# Side-chain replacements in a nanobody against a CHASE3 domain-containing protein

The target was a CHASE3 domain-containing protein from Cytobacillus praedii.

Target sequence: MTGTPVCWTKMFKSFLSFKDFKEDLMIESDGIRGYLLSGDSIYLTDYDMARKRLHQRIEELMKTTVDNDAKQIVTELRNLHTNFEDISDSAIKFKITNNEAS

Starting nanobody, numbered sequentially: QVQLVESGGGLVRTGGSLRLSCAASGSSLSNYIVKWYRQAPGLQREWIATIWSERIIAYASSVEGRFTGSRENEETVYLYLNNLEPEDTAVYYCEVKDARRKRSYWGQGTQVTVSS

Structure prediction before any mutation:
């Protein structure tokens, strides 16, 4: 039995896409945590850059995913990320206001 | 070097509105944090608002609900002042912060005067 070149290429591209997605999730999470702990605005830059890249990656997954069960998983991922963004933005606003009011 | 110009101040009656702007000459503000402050004569400078992005805008309690910050393009940040009262009379300043270089740039201020 032999694998096809297309099969190996798809597995490799899928692995690279997953690795990039994980990296951006880590940068996003570390950015919000770093800002909330330190108040250093460089972490907000990291957060926003990773957040925008994740939006792009999720949209690409929605367009390229044809399997219905896989599409449902991508939809759930998009919803979870949106919720994370909303919570993160609220925490950031609270930190800004608290720092400036004191 | 970033050169900032605040504009949009003036004399208005109580209940009136103004739009202040903070513009960078020849530079984009898209990667900068923009803060608004005001200072009335004889008082300490008061923080008013922080405009980090189109999603993240924070306000002091004294102005929340009446003032609105906005990033409408990459070169200018606005502060809309609504329902103005005489106690809002002050010189309004923007501070532009470059988080990477830990540097702040300030404008020279724009006067807002609210008459009864």

All structures and binding outcomes below were computed, not measured.

## CDR2 and CDR3 contacts

Mutant 1 carried R55K, I57L, A99V and K102D. In the starting binder, Arg55 formed salt bridges with target Asp86 and Asp89, Ile57 grazed target Lys93, Ala99 rested on target Ser41, and Lys102 paired with target Asp40. The replacements yielded a binder predicted to grip less firmly than the start. Its Lys55 paired with target Glu85 instead, and its Asp102 had no stable partner. The lost salt bridges may have outweighed a new contact from binder Val99 to target Ile42.

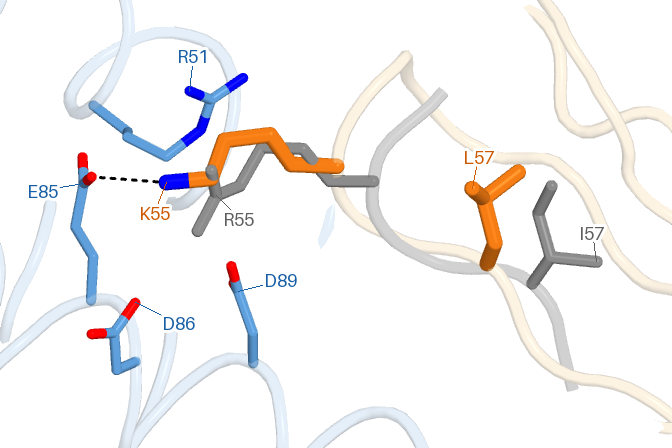
R55K and I57L with target Arg51, Glu85, Asp86 and Asp89, showing old side chains in gray, new ones in orange and target residues in blue. Each close-up shows one of several predicted models, with close polar atoms joined by dashes; the discussion ignores those that don't recur across predictions.

Mutant 2 combined I57M, Y59F and A99S, at binder positions beside target Lys93, Thr97 and Ser41, respectively. It was expected to bind more weakly than the start. The first two contacts stayed marginal, while binder Ser99 only skimmed the target, so looser packing there may have contributed.

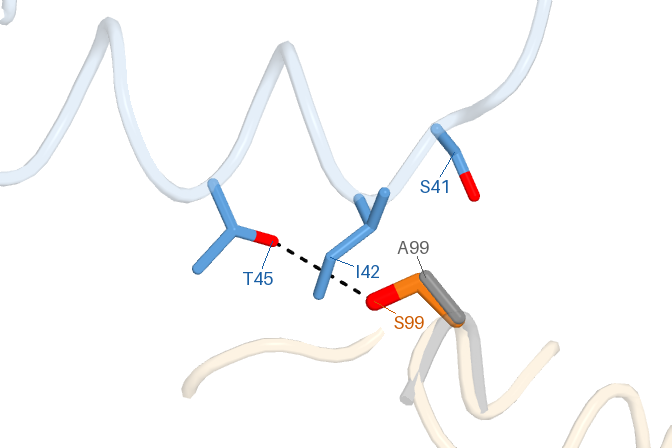
A99S with target Ser41, Ile42 and Thr45.

Mutant 3 introduced R55W, A58V, Y59F and R100L. Besides the salt-bridging Arg55 and peripheral Tyr59, this replaced binder Ala58 and Arg100, which lay against target Ile96 and Ile42. According to the model, the set likely diminished binding. Binder Trp55 leaned on target Arg51 and Lys52, and binder Val58 reached target Lys93, but this packing apparently could not make up for the missing charge pairs.

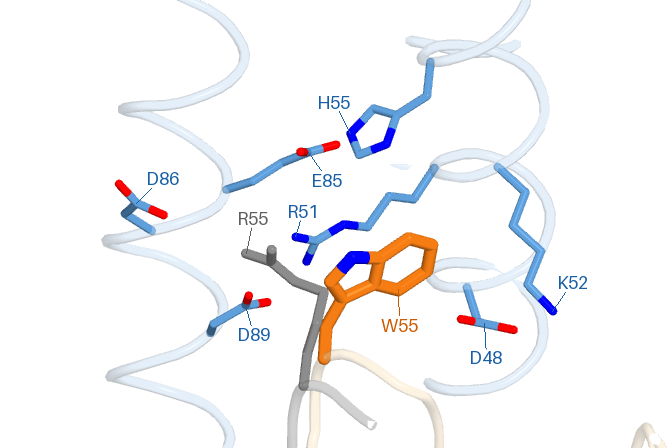
R55W with target residues including Arg51, Lys52, Asp86 and Asp89.

In mutant 4, Y59D replaced a binder tyrosine that only brushed target Thr97. Predicted binding fell far below that of the start, and no reliable pose emerged. So slight a contact did not explain the loss, although the ring may have supported the nanobody's own structure.

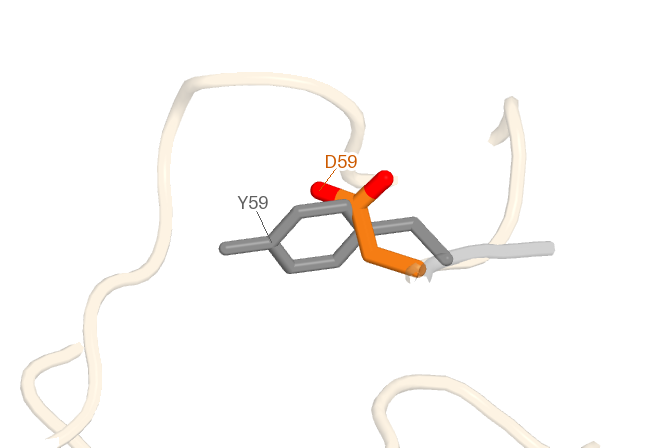
Y59D, with no target residue near enough to draw.

Mutant 5 carried T50V, I56F and A99W. Binder Thr50 had touched target Ile96, binder Ile56 had touched target Asp89 and Ile92, and binder Ala99 had touched target Ser41. The mutant was predicted to bind far less strongly than the start. It could not be placed with confidence, perhaps because the added aromatic rings crowded the interface.

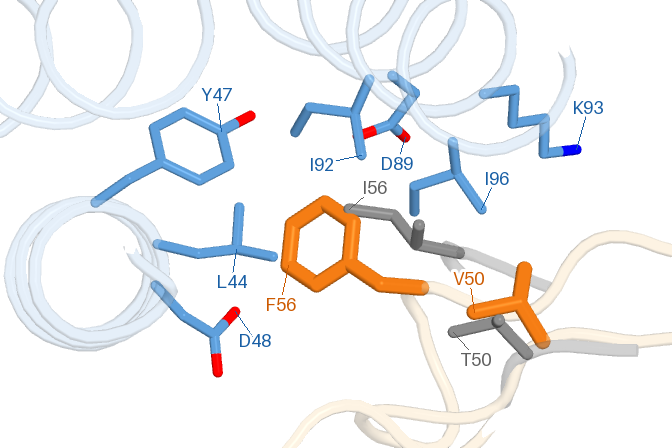
I56F and T50V with target residues including Leu44, Asp89, Ile92 and Ile96.

## Binder position 52 and the target helix at Leu44

Mutant 6, W52Y, replaced a binder tryptophan lying against target Leu44 and Asp48. It yielded a binder modelled to grip about as firmly as the start, which remained the best design so far. The tyrosine kept that packing and added hydrogen bonds to the backbone of target Leu44 and Thr45, which may only have repaid the cost of burying a hydroxyl.

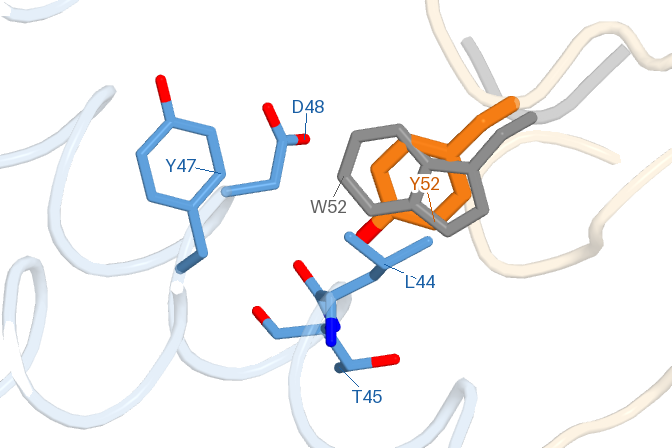
W52Y with target Leu44, Thr45, Tyr47 and Asp48.

Mutant 7 replaced the same tryptophan through W52M. It was expected to bind more strongly than the start and became the best design so far. Methionine touched the same target residues, Leu44 and Asp48, so the contacts alone did not explain the gain. A flexible nonpolar chain may have fitted the helix better than either ring.

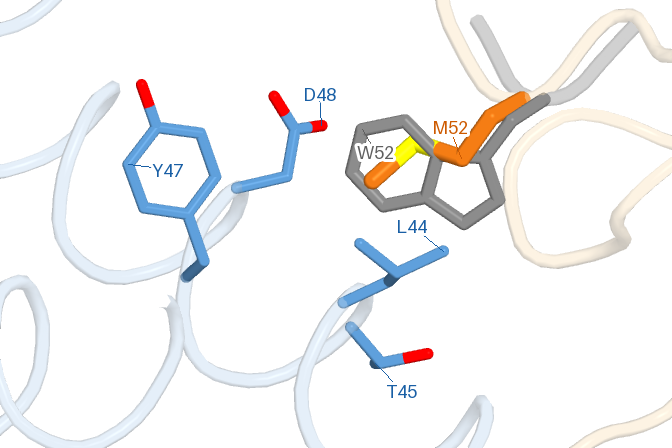
W52M with target Leu44, Thr45, Tyr47 and Asp48.

## The Ile96 patch and the target's acidic residues

Mutant 8 added T50S, I56L, A58V and Y59L to the W52M design, at positions facing target Asp89, Ile92, Ile96 and Thr97. Computed binding went down against the best design so far. Binder Leu56 and Val58 preserved the earlier packing, but binder Ser50 only grazed target Ile96, and binder Leu59 made no lasting contact. Thinner coverage of this nonpolar patch was one possible cause.

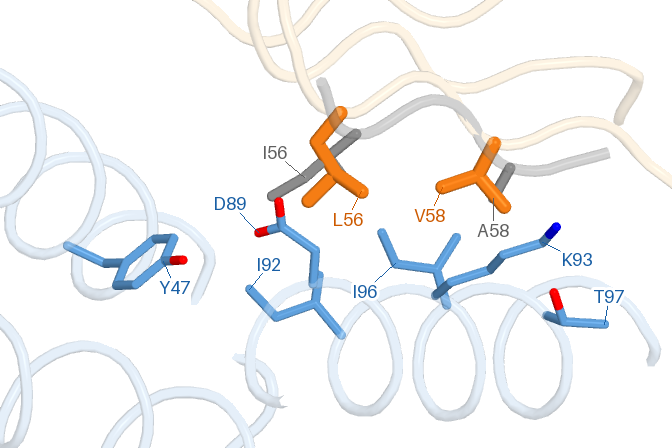
I56L and A58V with target residues including Asp89, Ile92, Lys93 and Ile96.

Mutant 9, K102V, replaced the binder lysine paired with target Asp40. By prediction, it probably bound less strongly than the W52M design. Valine found no stable partner, which suggested that the salt bridge had been useful.

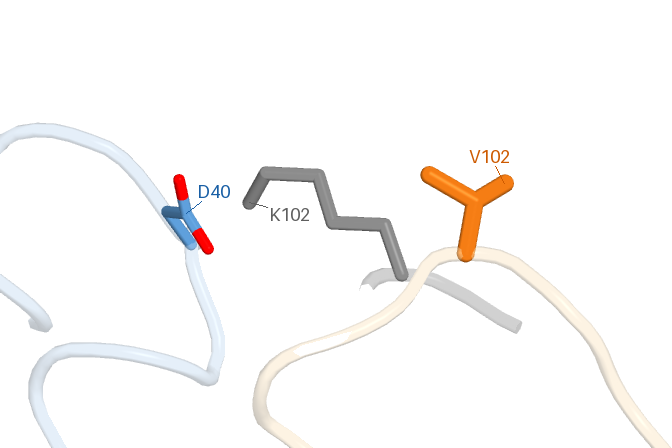
K102V with target Asp40.

Mutant 10 combined R55I, A99S and K102R, replacing the binder's partners for target Asp86 and Asp89, Ser41, and Asp40. The result was a binder predicted to hold less firmly than the best design so far. Its Arg102 kept the salt bridge, and its Ser99 hydrogen-bonded to target Ser41. Its Ile55 made only glancing contacts, so the charge pairs lost there were the likeliest cause.

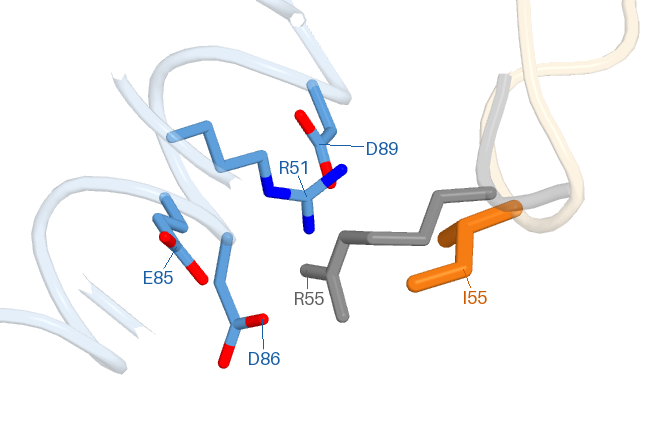
R55I with target Arg51, Glu85, Asp86 and Asp89.

Mutant 11 carried K35S, I57A and R100Q. Binder Lys35 had paired with target Glu100, while the other two positions adjoined target Lys93 and Ile42. Binding was expected to be weaker than with W52M alone. Binder Ala57 and Gln100 kept their predecessors' contacts, but the short Ser35 no longer reached the target, pointing to the lost salt bridge.

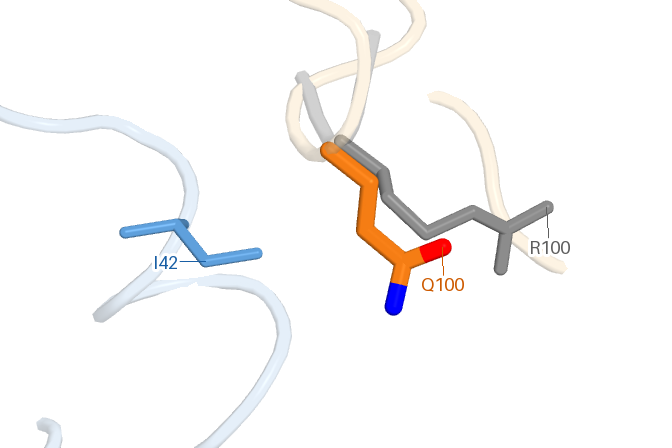
R100Q with target Ile42.

Mutant 12 introduced N31D, T50F and I57L. Binder Asn31 had no consistent partner, whereas binder Thr50 rested on target Ile96 and binder Ile57 brushed target Lys93. The model indicated that the set likely enhanced binding, and all three replacements were carried forward with W52M. Binder Phe50 spanned target Leu44, Ile96 and Glu100, and binder Ile56 moved from target Asp89 and Ile92 toward Leu44. Contacts at binder positions 31 and 57 were unchanged. The ring plausibly filled a nonpolar gap, although its effect was not isolated.

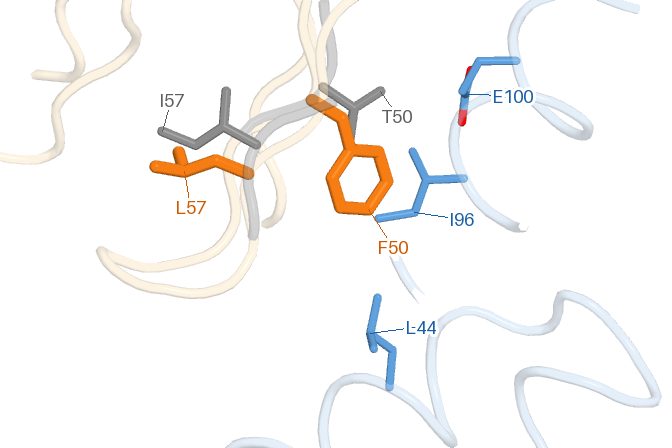
T50F and I57L with target Leu44, Ile96 and Glu100.

## The CDR2 turn and surrounding contacts

Mutant 13 carried E54I, A58L and Y59T. Binder Glu54 and Tyr59 had lightly touched target Lys52 and Thr97, and binder Ala58 had sat against target Ile96. Predicted binding dropped steeply relative to mutant 12, with no dependable pose. Leucine may have been too large for position 58, or the tyrosine may have been needed for structural support.

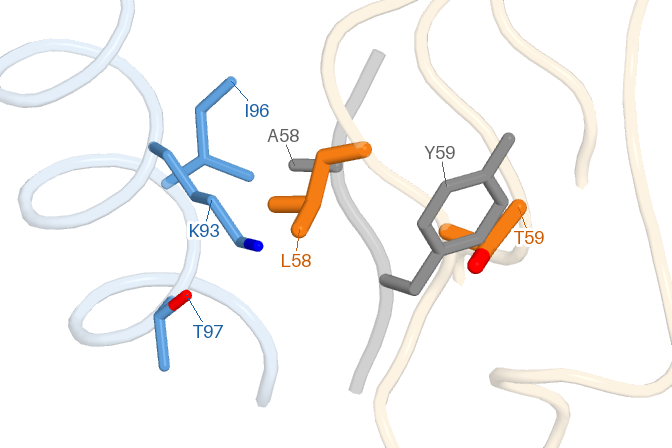
A58L and Y59T with target Lys93, Ile96 and Thr97.

Mutant 14 combined S53D, R55P, A99Y and R100S. In the best design so far, binder Ser53 hydrogen-bonded to target Asp48, and binder Ala99 touched target Ser41. Binder Arg55 paired with target Asp86 and Asp89, and binder Arg100 with target Asp46. The mutant was computed to bind far less strongly. Its Asp53 paired with target Lys52 but sat near the like-charged Asp48, and the salt bridges from binder positions 55, 100 and 102 vanished. Poorer charge matching probably contributed.

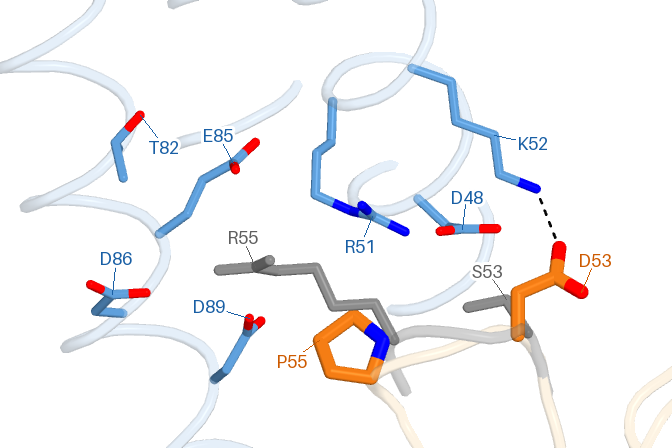
R55P and S53D with target residues including Asp48, Lys52, Asp86 and Asp89.

Mutant 15 carried K35M, R55H and I56S. These replaced the binder's partners for target Glu100, Asp86 and Asp89, along with an isoleucine lying against target Leu44, Tyr47 and Asp48. They yielded a binder predicted to grip far less firmly than mutant 12. No trustworthy pose was found, possibly because salt bridges and nonpolar packing were removed together.

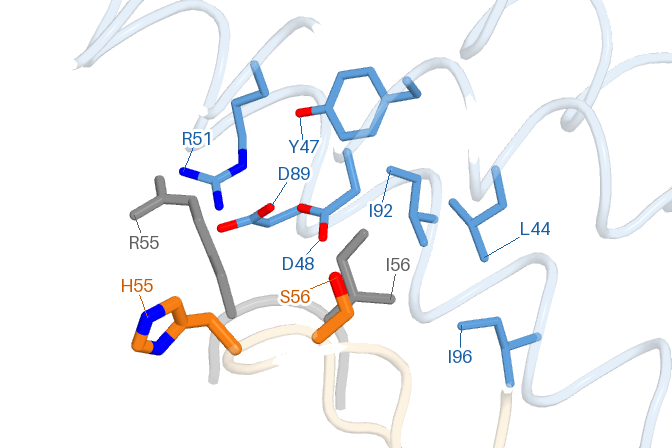
R55H and I56S laid onto the earlier design's pose, with target residues including Leu44, Tyr47, Asp48 and Asp89.

Mutant 16 introduced M52L, L57V, K97Y and A99P. Binder Met52 had covered target Leu44, Thr45 and Asp48, and binder Ala99 had rested on target Ser41. Binder Leu57 and Lys97 had grazed target Lys93 and Ser41. The mutant was expected to bind more strongly than mutant 12 and was kept. Its Leu52 retained the methionine's contacts, its Pro99 shifted onto target Ile42, and its Ile56 regained target Ile92. Closer packing or a stiffer CDR3 may have helped, but no single replacement could be credited.

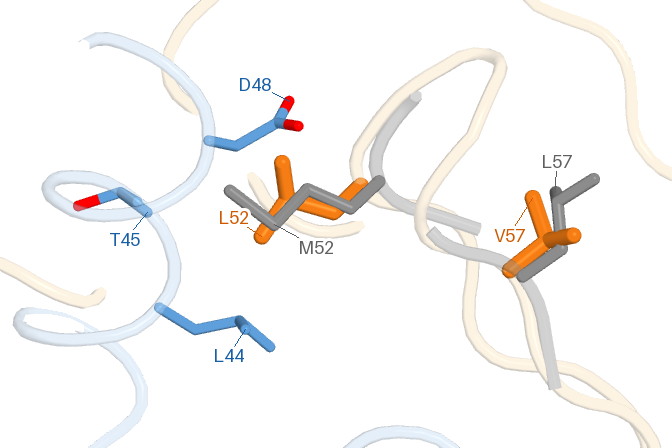
M52L and L57V with target Leu44, Thr45 and Asp48.

## The whole interface

Mutant 16 was the best design overall, with a confidently modelled interface and far stronger predicted binding than the start. It carried N31D, T50F, W52L, I57V, K97Y and A99P.

Final sequence: QVQLVESGGGLVRTGGSLRLSCAASGSSLSDYIVKWYRQAPGLQREWIAFILSERIVAYASSVEGRFTGSRENEETVYLYLNNLEPEDTAVYYCEVYDPRRKRSYWGQGTQVTVSS

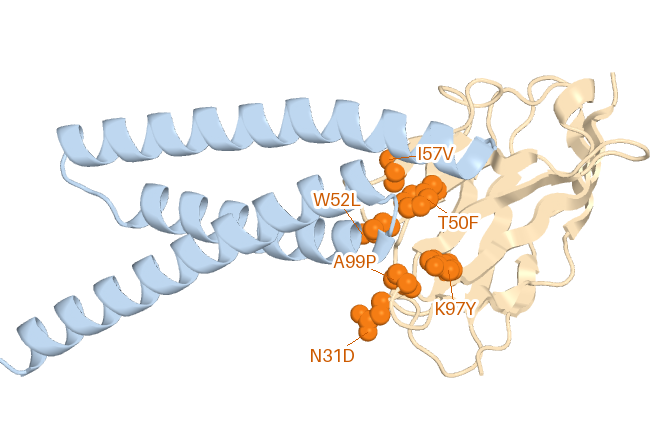
The final complex, with the target in pale blue, the binder in pale orange and side chains that differ from the start as orange spheres.

The predictions favored a nonpolar center on the binder: Phe50 across target Leu44 and Ile96, methionine or leucine rather than a ring at position 52, Ile56 against target Leu44 and Ile92, and a small Ala58. Binder Trp47 covered target Thr97 and Glu100, while binder Pro99 and Arg100 covered target Ile42.

Around this center, they favored positive side chains facing the target's acids: binder Lys35 for target Glu100, binder Arg55 for target Asp86 and Asp89, and binder Lys102 for target Asp40. A neutral Ser53 on the binder suited target Asp48. They argued against removing those charges, placing an acid at position 53, or replacing binder Tyr59 despite its slight contact. Only positions 52, 59 and 102 were changed alone, so the other preferences remained less certain.